The target is a MobA/MobL family protein from Pseudomonadota.

Target sequence: MAIYHLSMKIISRKNGYSAVASAAYRSGSVIPDDRTGLTHDYTRKRGVDDAVILTPANAPSWCGDRSVLWNAVEKAEQRRNSQLAREIELAIPREISREAAREAVLAFVRENFVSRGMIADVAFH

Starting minibinder sequence: GVAYMIPPLKPSDPNATDDEILAFLARDSVEIREGFRRALGPEWRLTIVEIIPSKIGDVLRVDLYWRAKRLTPEEQ

Backbone model:
């Protein structure tokens, strides 16, 4: 019987992490980083099947734009050691179809985070 | 695998120690795994094997290891 892994870590600026860079990497996209002037280009990353941003019903429409969203998160936090995001990686058991896994993860993210007013940027690999 | 980014935890105490933050993360990790179990449905049983809180450099993290078993209708 296989062992599966869930990891959770805090993304903060003091470790050289960037929420913008992390979001670009996880989604396999290209995002200009307004704070640093660098562009994080992970469009050559393999294995990203899909990436979707889930927002609460009352969220402004710009929250659905990955570049705008994560640059706004970076700008809102002034302190050097501020927590910018939590990153959660969840392994999916092989016995579960990709479609069923996608629906289960999105339902769980909606129930546990979006329902509490949080925005979630979800990538399927 | 699935990876996602959400807003940071907001500790109730801005002076929270690393150990207090790790305890929050460990509890969150258990709740996330249980939420995922509920979303999968009653035919699944998930069992936590190990929870490892750690600090690597200044990064606080929790690693949760678990098993999945698909139940027969009789076992449900």
């Amino acid at each position: 019987m296989a062992i599966y892994h869930l990891s959770m870590k805090i993304i903060s600026r003091k470790n050289g992490y960037s929420a913008v860079a992390s979001a670009a990497y996880r989604s396999g996209s290209v995002i200009p980083d307004d704070r640093t002037g660098l562009t994080h280009d992970y469009t050559r990353k393999r294995g990203v099947d899909d990436a979707v941003i889930l927002t609460p019903a009352n969220a402004p429409s710009w929250c659905g734009d990955r570049s705008v969203l994560w640059n706004a998160v970076e700008k809102a936090e002034q302190r050097r050691n501020s927590q910018l995001a939590r990153e959660i990686e969840l392994a999916i058991p092989r016995e579960i179809s990709r479609e069923a896994a996608r629906e289960a993860v999105l339902a769980f993210v909606r129930e546990n985070f979006v329902s509490r007013g949080m925005i979630a940027d979800v990538a399927f690999h | 695998g699935v990876a996602y980014m959400i807003p940071p935890l907001k500790p109730s105490d801005p002076n929270a120690t690393d150990d207090e933050i790790l305890a929050f993360l460990a509890r969150d990790s258990v709740e996330i795994r249980e939420g995922f179990r509920r979303a999968l449905g009653p035919e699944w049983r998930l069992t936590i094997v190990e929870i490892i809180p750690s600090k690597i450099g200044d990064v606080l993290r929790v690693d949760l290891y678990w098993r999945a078993k698909r139940l027969t209708p009789e076992e449900q």

All structures and binding outcomes described here are computed predictions, not measurements.

What happens when Gly35Trp places a large ring on the binder's helix? The mutation is predicted to diminish binding. Gly35 only grazes target Phe108, whereas tryptophan rests against both Ala107 and Phe108. Meanwhile, the binder's first strand loses contact with target Ala23, Glu89 and Phe113, suggesting that the added bulk disturbs the fit elsewhere. The starting design remains the parent.

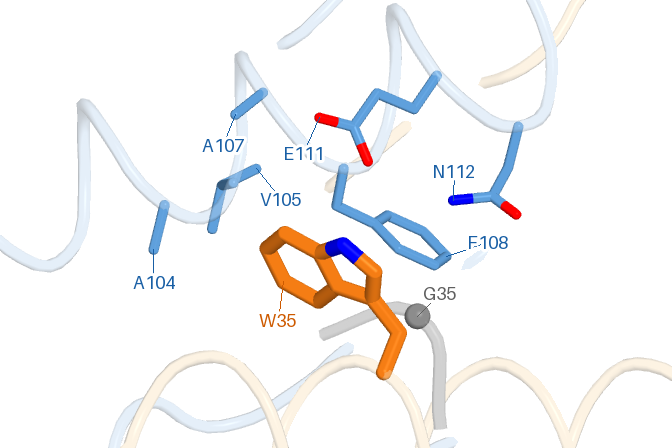
Gly35Trp near target Ala107 and Phe108, with the old side chain in gray, the new one in orange and target residues in blue. Dashes in these pictures mark polar contacts in a single prediction; the text goes by what most predictions agree on, which may be fewer bonds.

How does Ile32Ala, a turn earlier on the helix, compare? It is superior by the score and becomes the parent. Isoleucine touches target Leu6, Ile88, Phe108 and Phe113, while alanine reaches only Phe108. The lost contacts do not explain the gain, though a smaller side chain may relieve crowding.

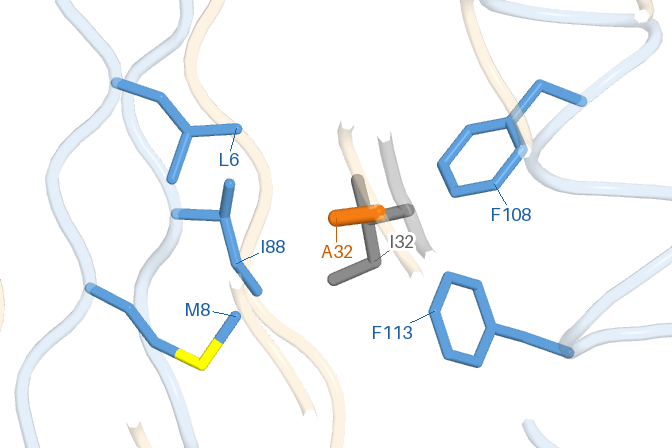
Ile32Ala among target Leu6, Ile88, Phe108 and Phe113.

What does Leu40Tyr do farther along the helix? Its predicted effect is negative. Leucine lies against target Ile96, and tyrosine adds Pro93 and Glu95. Nearby, binder Phe36 trades target Ile92 for other partners, and the first strand loses packing against target Ile88 and Phe113. The rearrangement may cost more than the ring gains.

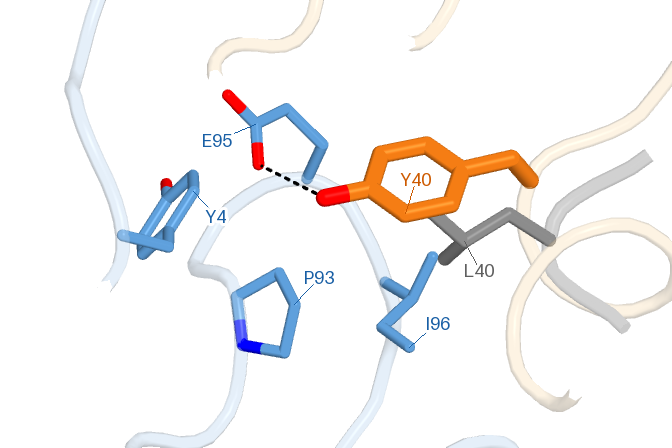
Leu40Tyr near target Pro93, Glu95 and Ile96, with the old binder laid onto the new pose.

And Val2Met, in the binder's first strand? This variant is computed to be unfavorable. Valine nestles against target Ile92, Val105 and Phe124, with a backbone hydrogen bond to Leu90. Methionine keeps none of these interactions. A short, beta-branched side chain probably suits both the strand and the available space.

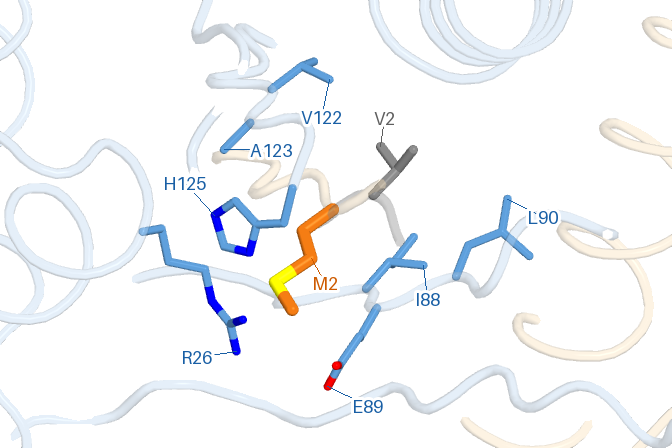
Val2Met with target Ile88, Glu89, Leu90 and Ala123.

Back on the helix, how does Ala39Phe fare? It is far inferior by the score. Alanine touches target Ala104 and Phe108, and phenylalanine extends to Ala107 and Glu111 as well. However, binder Tyr4 loses contact with target Phe108 and Val109, so the ring may wedge the two helices apart.

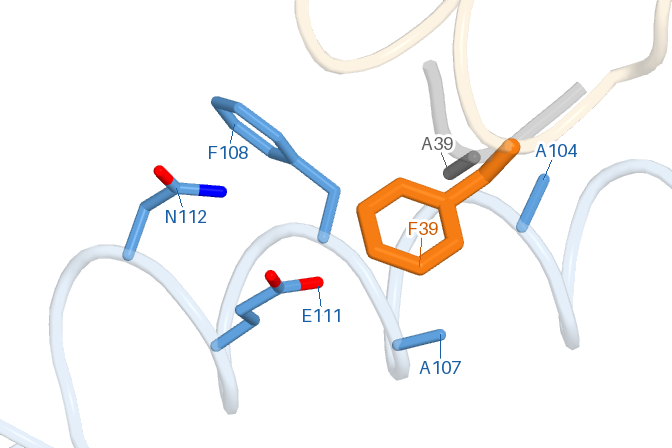
Ala39Phe beside target Ala104, Ala107, Phe108 and Glu111.

What follows when Arg61Ser removes a charge from the binder's third strand? Binding is predicted to diminish. Arginine lies against target Lys9 despite their like charges. Serine keeps that contact without the repulsion, but binder Leu64 loses its packing on target Leu6. The long arginine may help seat the strand.

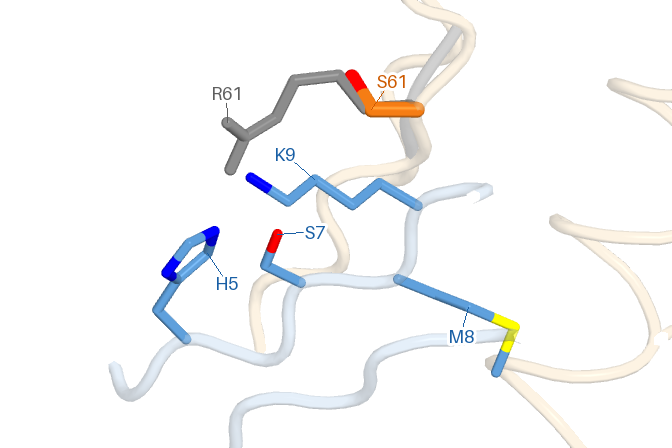
Arg61Ser alongside target His5, Ser7, Met8 and Lys9.

Does adding a hydroxyl on the helix, with Phe24Tyr, make a difference? The predicted effect is neutral, and the parent stays. Phenylalanine leans on target Arg86, while tyrosine finds no lasting partner, suggesting that this ring contact contributes little.

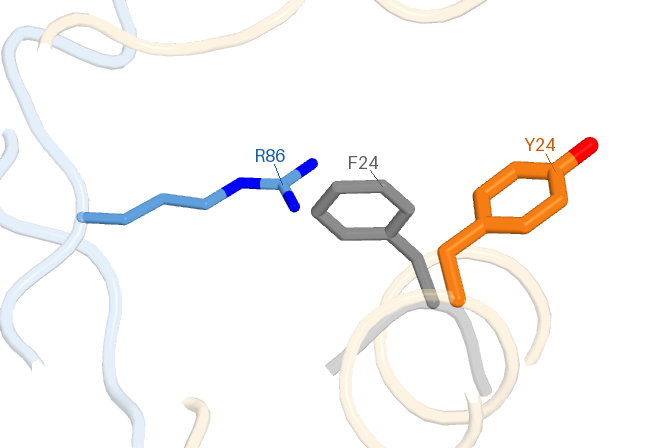
Phe24Tyr and target Arg86.

How about Tyr4Met, in the binder's first strand? It is predicted to boost binding and joins Ile32Ala in the parent. Methionine preserves the backbone hydrogen bond to target Ile88 and the packing against Ile88, Phe108, Val109 and Val122, giving up Phe113. Among other shifts, binder Phe36 and Trp44 gain contact with target Pro93. The hydrophobic pocket around position 4 may prefer a side chain without a polar hydroxyl.

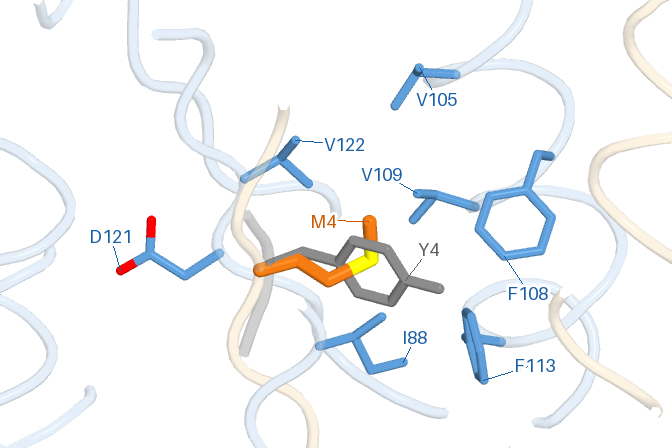
Tyr4Met among target Ile88, Phe108, Val109, Phe113 and Val122.

What if position 2 takes an aromatic ring, through Val2Tyr? The predicted effect is strongly negative. Like methionine, tyrosine loses valine's hydrophobic contacts and its backbone bond to target Leu90, merely brushing Ile88, Glu89 and Ala123. Both results point to a site too tight for larger side chains.

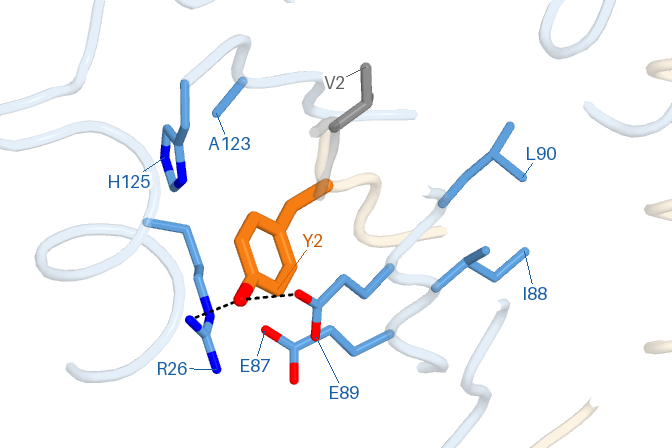
Val2Tyr with target Ile88, Glu89, Leu90 and Ala123.

Where does Leu25Trp, on the helix, rank? It is computed to be highly unfavorable. Leucine sits against target Met8 and Ile10. The tryptophan variant cannot be placed reliably on the target, so its contacts are unknown, and excess bulk is only a plausible explanation.

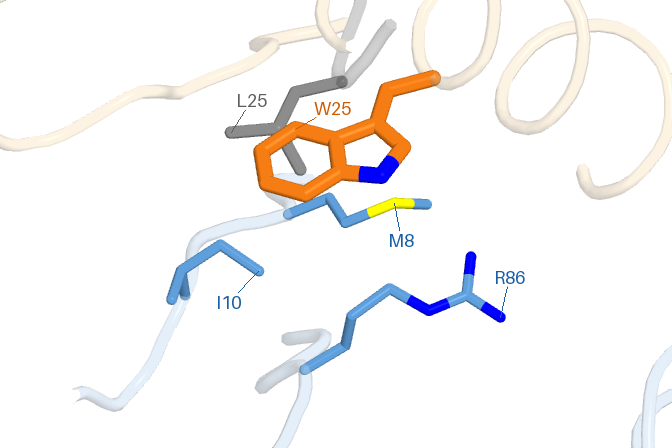
Leu25Trp near target Met8, Ile10 and Arg86.

What comes of putting a polar residue in the first strand with Ile6Ser? Predicted binding is about the same, and the parent keeps isoleucine. Serine retains the backbone bond to target Arg86 and exchanges packing on Arg86, Ile88, Phe113 and Ala120 for a hydrogen bond to the backbone of Ile119. Binder Met4 picks up target Phe113 and Ala120, which may help compensate.

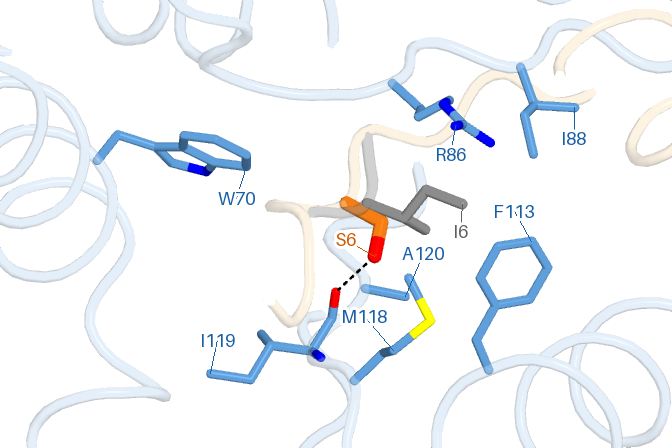
Ile6Ser among target Arg86, Ile88, Phe113, Ile119 and Ala120.

How does the third strand respond to Leu64Gln? The variant is level with the parent by the score and is not carried forward. Both residues form a backbone hydrogen bond with target Leu6, an interaction that needs no particular side chain.

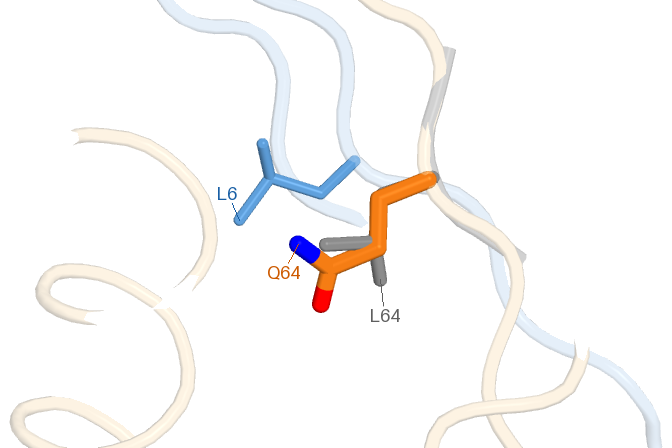
Leu64Gln beside target Leu6.

What happens when Met4Phe returns a ring to the first strand? The mutation is computed to be neutral, so methionine stays. Phenylalanine keeps the same contacts and regains target Phe113. Since it matches methionine while tyrosine ranks lower, the hydroxyl seems a likelier drawback of tyrosine than the ring.

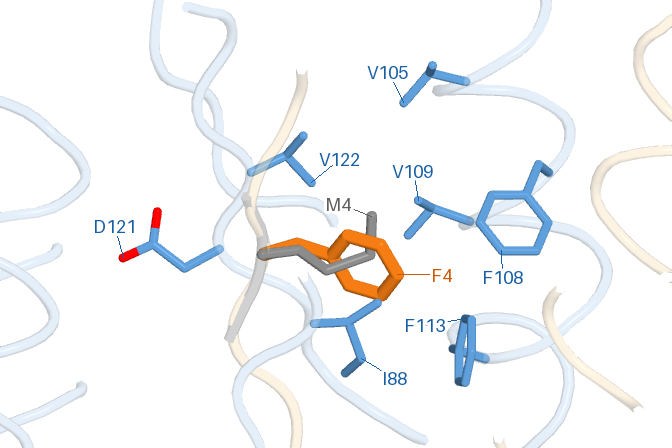
Met4Phe among target Ile88, Phe108, Val109, Phe113 and Val122.

And Arg33Pro, within the helix? It is predicted to diminish binding sharply. Arginine touches target Leu6, whereas proline has no stable contact, and binder Ile6 and Pro7 lose interactions with target Arg86. Proline lacks the amide hydrogen that a helix needs, so distortion of the helix is a likely cause.

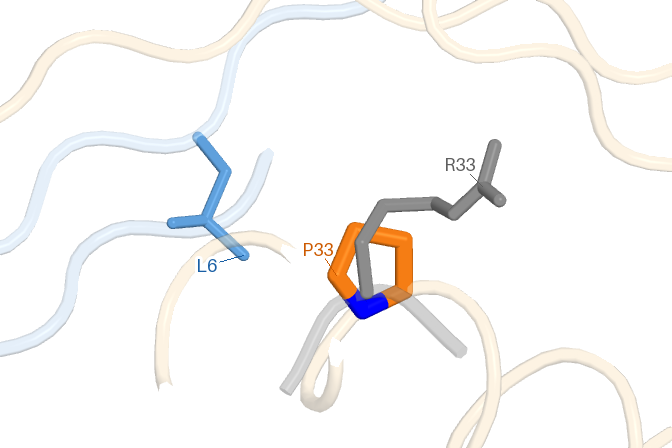
Arg33Pro near target Leu6.

What does Ser29Phe bring, one helical turn earlier? The variant is far inferior to the parent by the score. Serine hardly reaches target Leu6 and Met8, while phenylalanine presses on both. Elsewhere, binder Met4 loses target Phe108, and binder Pro7 loses its hydrogen bond to target Arg86. As at positions 35 and 39, bulk may keep the helix from settling.

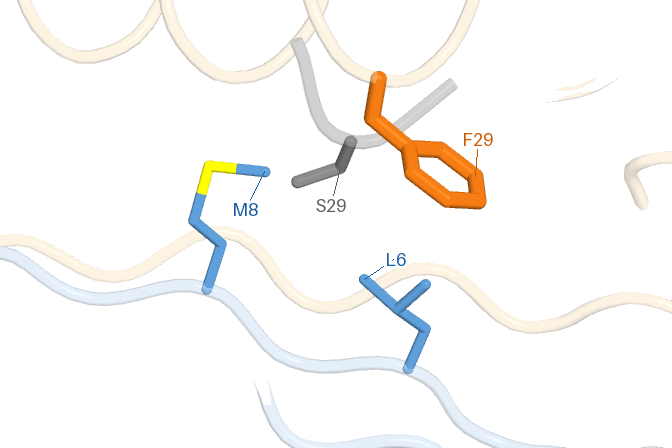
Ser29Phe with target Leu6 and Met8.

How does Phe36Tyr, also on the helix, turn out? Its predicted effect is negligible, leaving the parent unchanged. Tyrosine still contacts target Leu90 and Phe108, but swaps packing on Ile92 and Pro93 for a hydrogen bond to the backbone of Ala91. The gain and losses appear to balance.

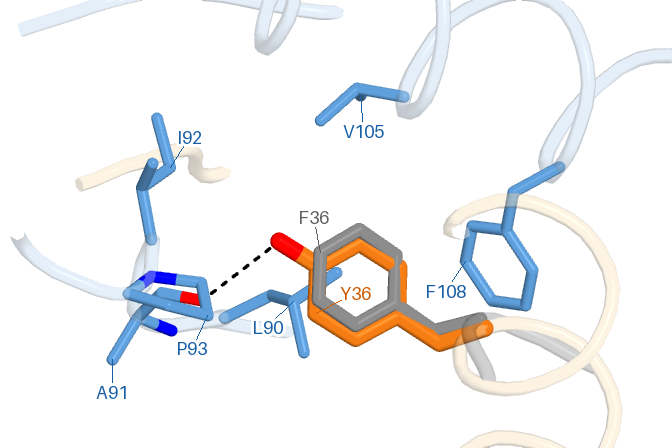
Phe36Tyr among target Leu90, Ala91, Ile92, Pro93 and Phe108.

What about a negative charge on the helix, from Phe24Glu? This is computed to be favorable, and the variant becomes the parent. Phe24 has no persistent target contact in the preceding parent, whereas glutamate forms a salt bridge with target Arg86. Binder Ile6 loses its packing on that arginine, and binder Pro7 its hydrogen bond to it. Charge pairing plausibly offers what neither phenylalanine nor tyrosine can.

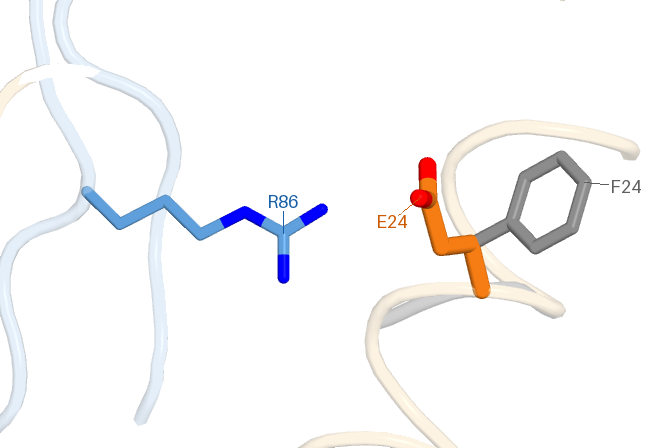
Phe24Glu and target Arg86.

What happens if Asp28Met removes the charge one turn away? Predicted binding is essentially unchanged, and aspartate stays. Aspartate touches target Met8 and forms a salt bridge with Arg86, while methionine lies against both. With binder Glu24 already pairing with the arginine, packing may substitute for the second bridge.

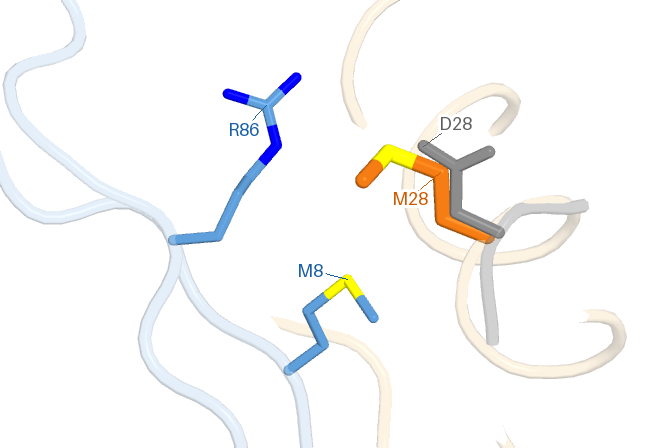
Asp28Met beside target Met8 and Arg86.

The best design overall carries Tyr4Met/Phe24Glu/Ile32Ala. It is far superior to the starting design by the score, and its interface is predicted with confidence.

Final sequence: GVAMMIPPLKPSDPNATDDEILAELARDSVEAREGFRRALGPEWRLTIVEIIPSKIGDVLRVDLYWRAKRLTPEEQ

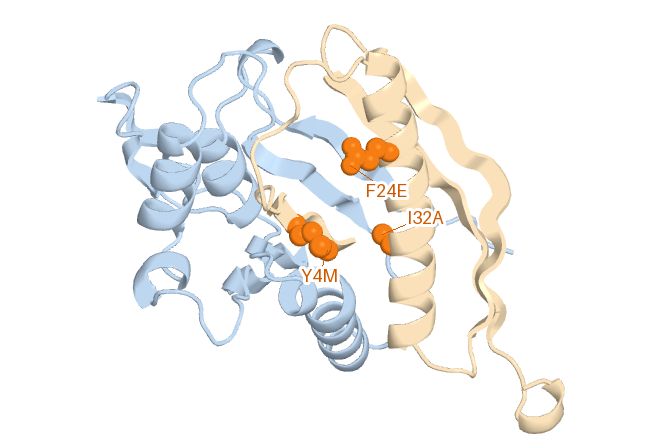
The whole final complex, with the target in pale blue, the binder in pale orange and side chains that differ from the start as orange spheres.

What, then, does this target want from a binder? The predictions favor two strands held by backbone hydrogen bonds, with a helix fitted closely against the target. Binder residues 1 to 6 pair with the target strands around Ile88 and Ala123, and binder residues 60 to 66 pair with target Tyr4 to Ile10. In the first strand, valine is preferred at position 2, and methionine or phenylalanine at position 4. On the helix, the predictions favor small residues at 29, 32, 35 and 39, leucine at 25 and 40, phenylalanine or tyrosine at 36, and glutamate at 24 facing target Arg86. Arginine is preferred to serine at binder position 61, while positions 6, 28 and 64 tolerate the alternatives tried.

The changes to avoid, by these predictions, are larger side chains at position 2, tyrosine at 4, proline within the helix, and aromatic rings in place of the helix's small residues or contacting leucines. Extra contact at one position often comes with a poorer modelled fit elsewhere.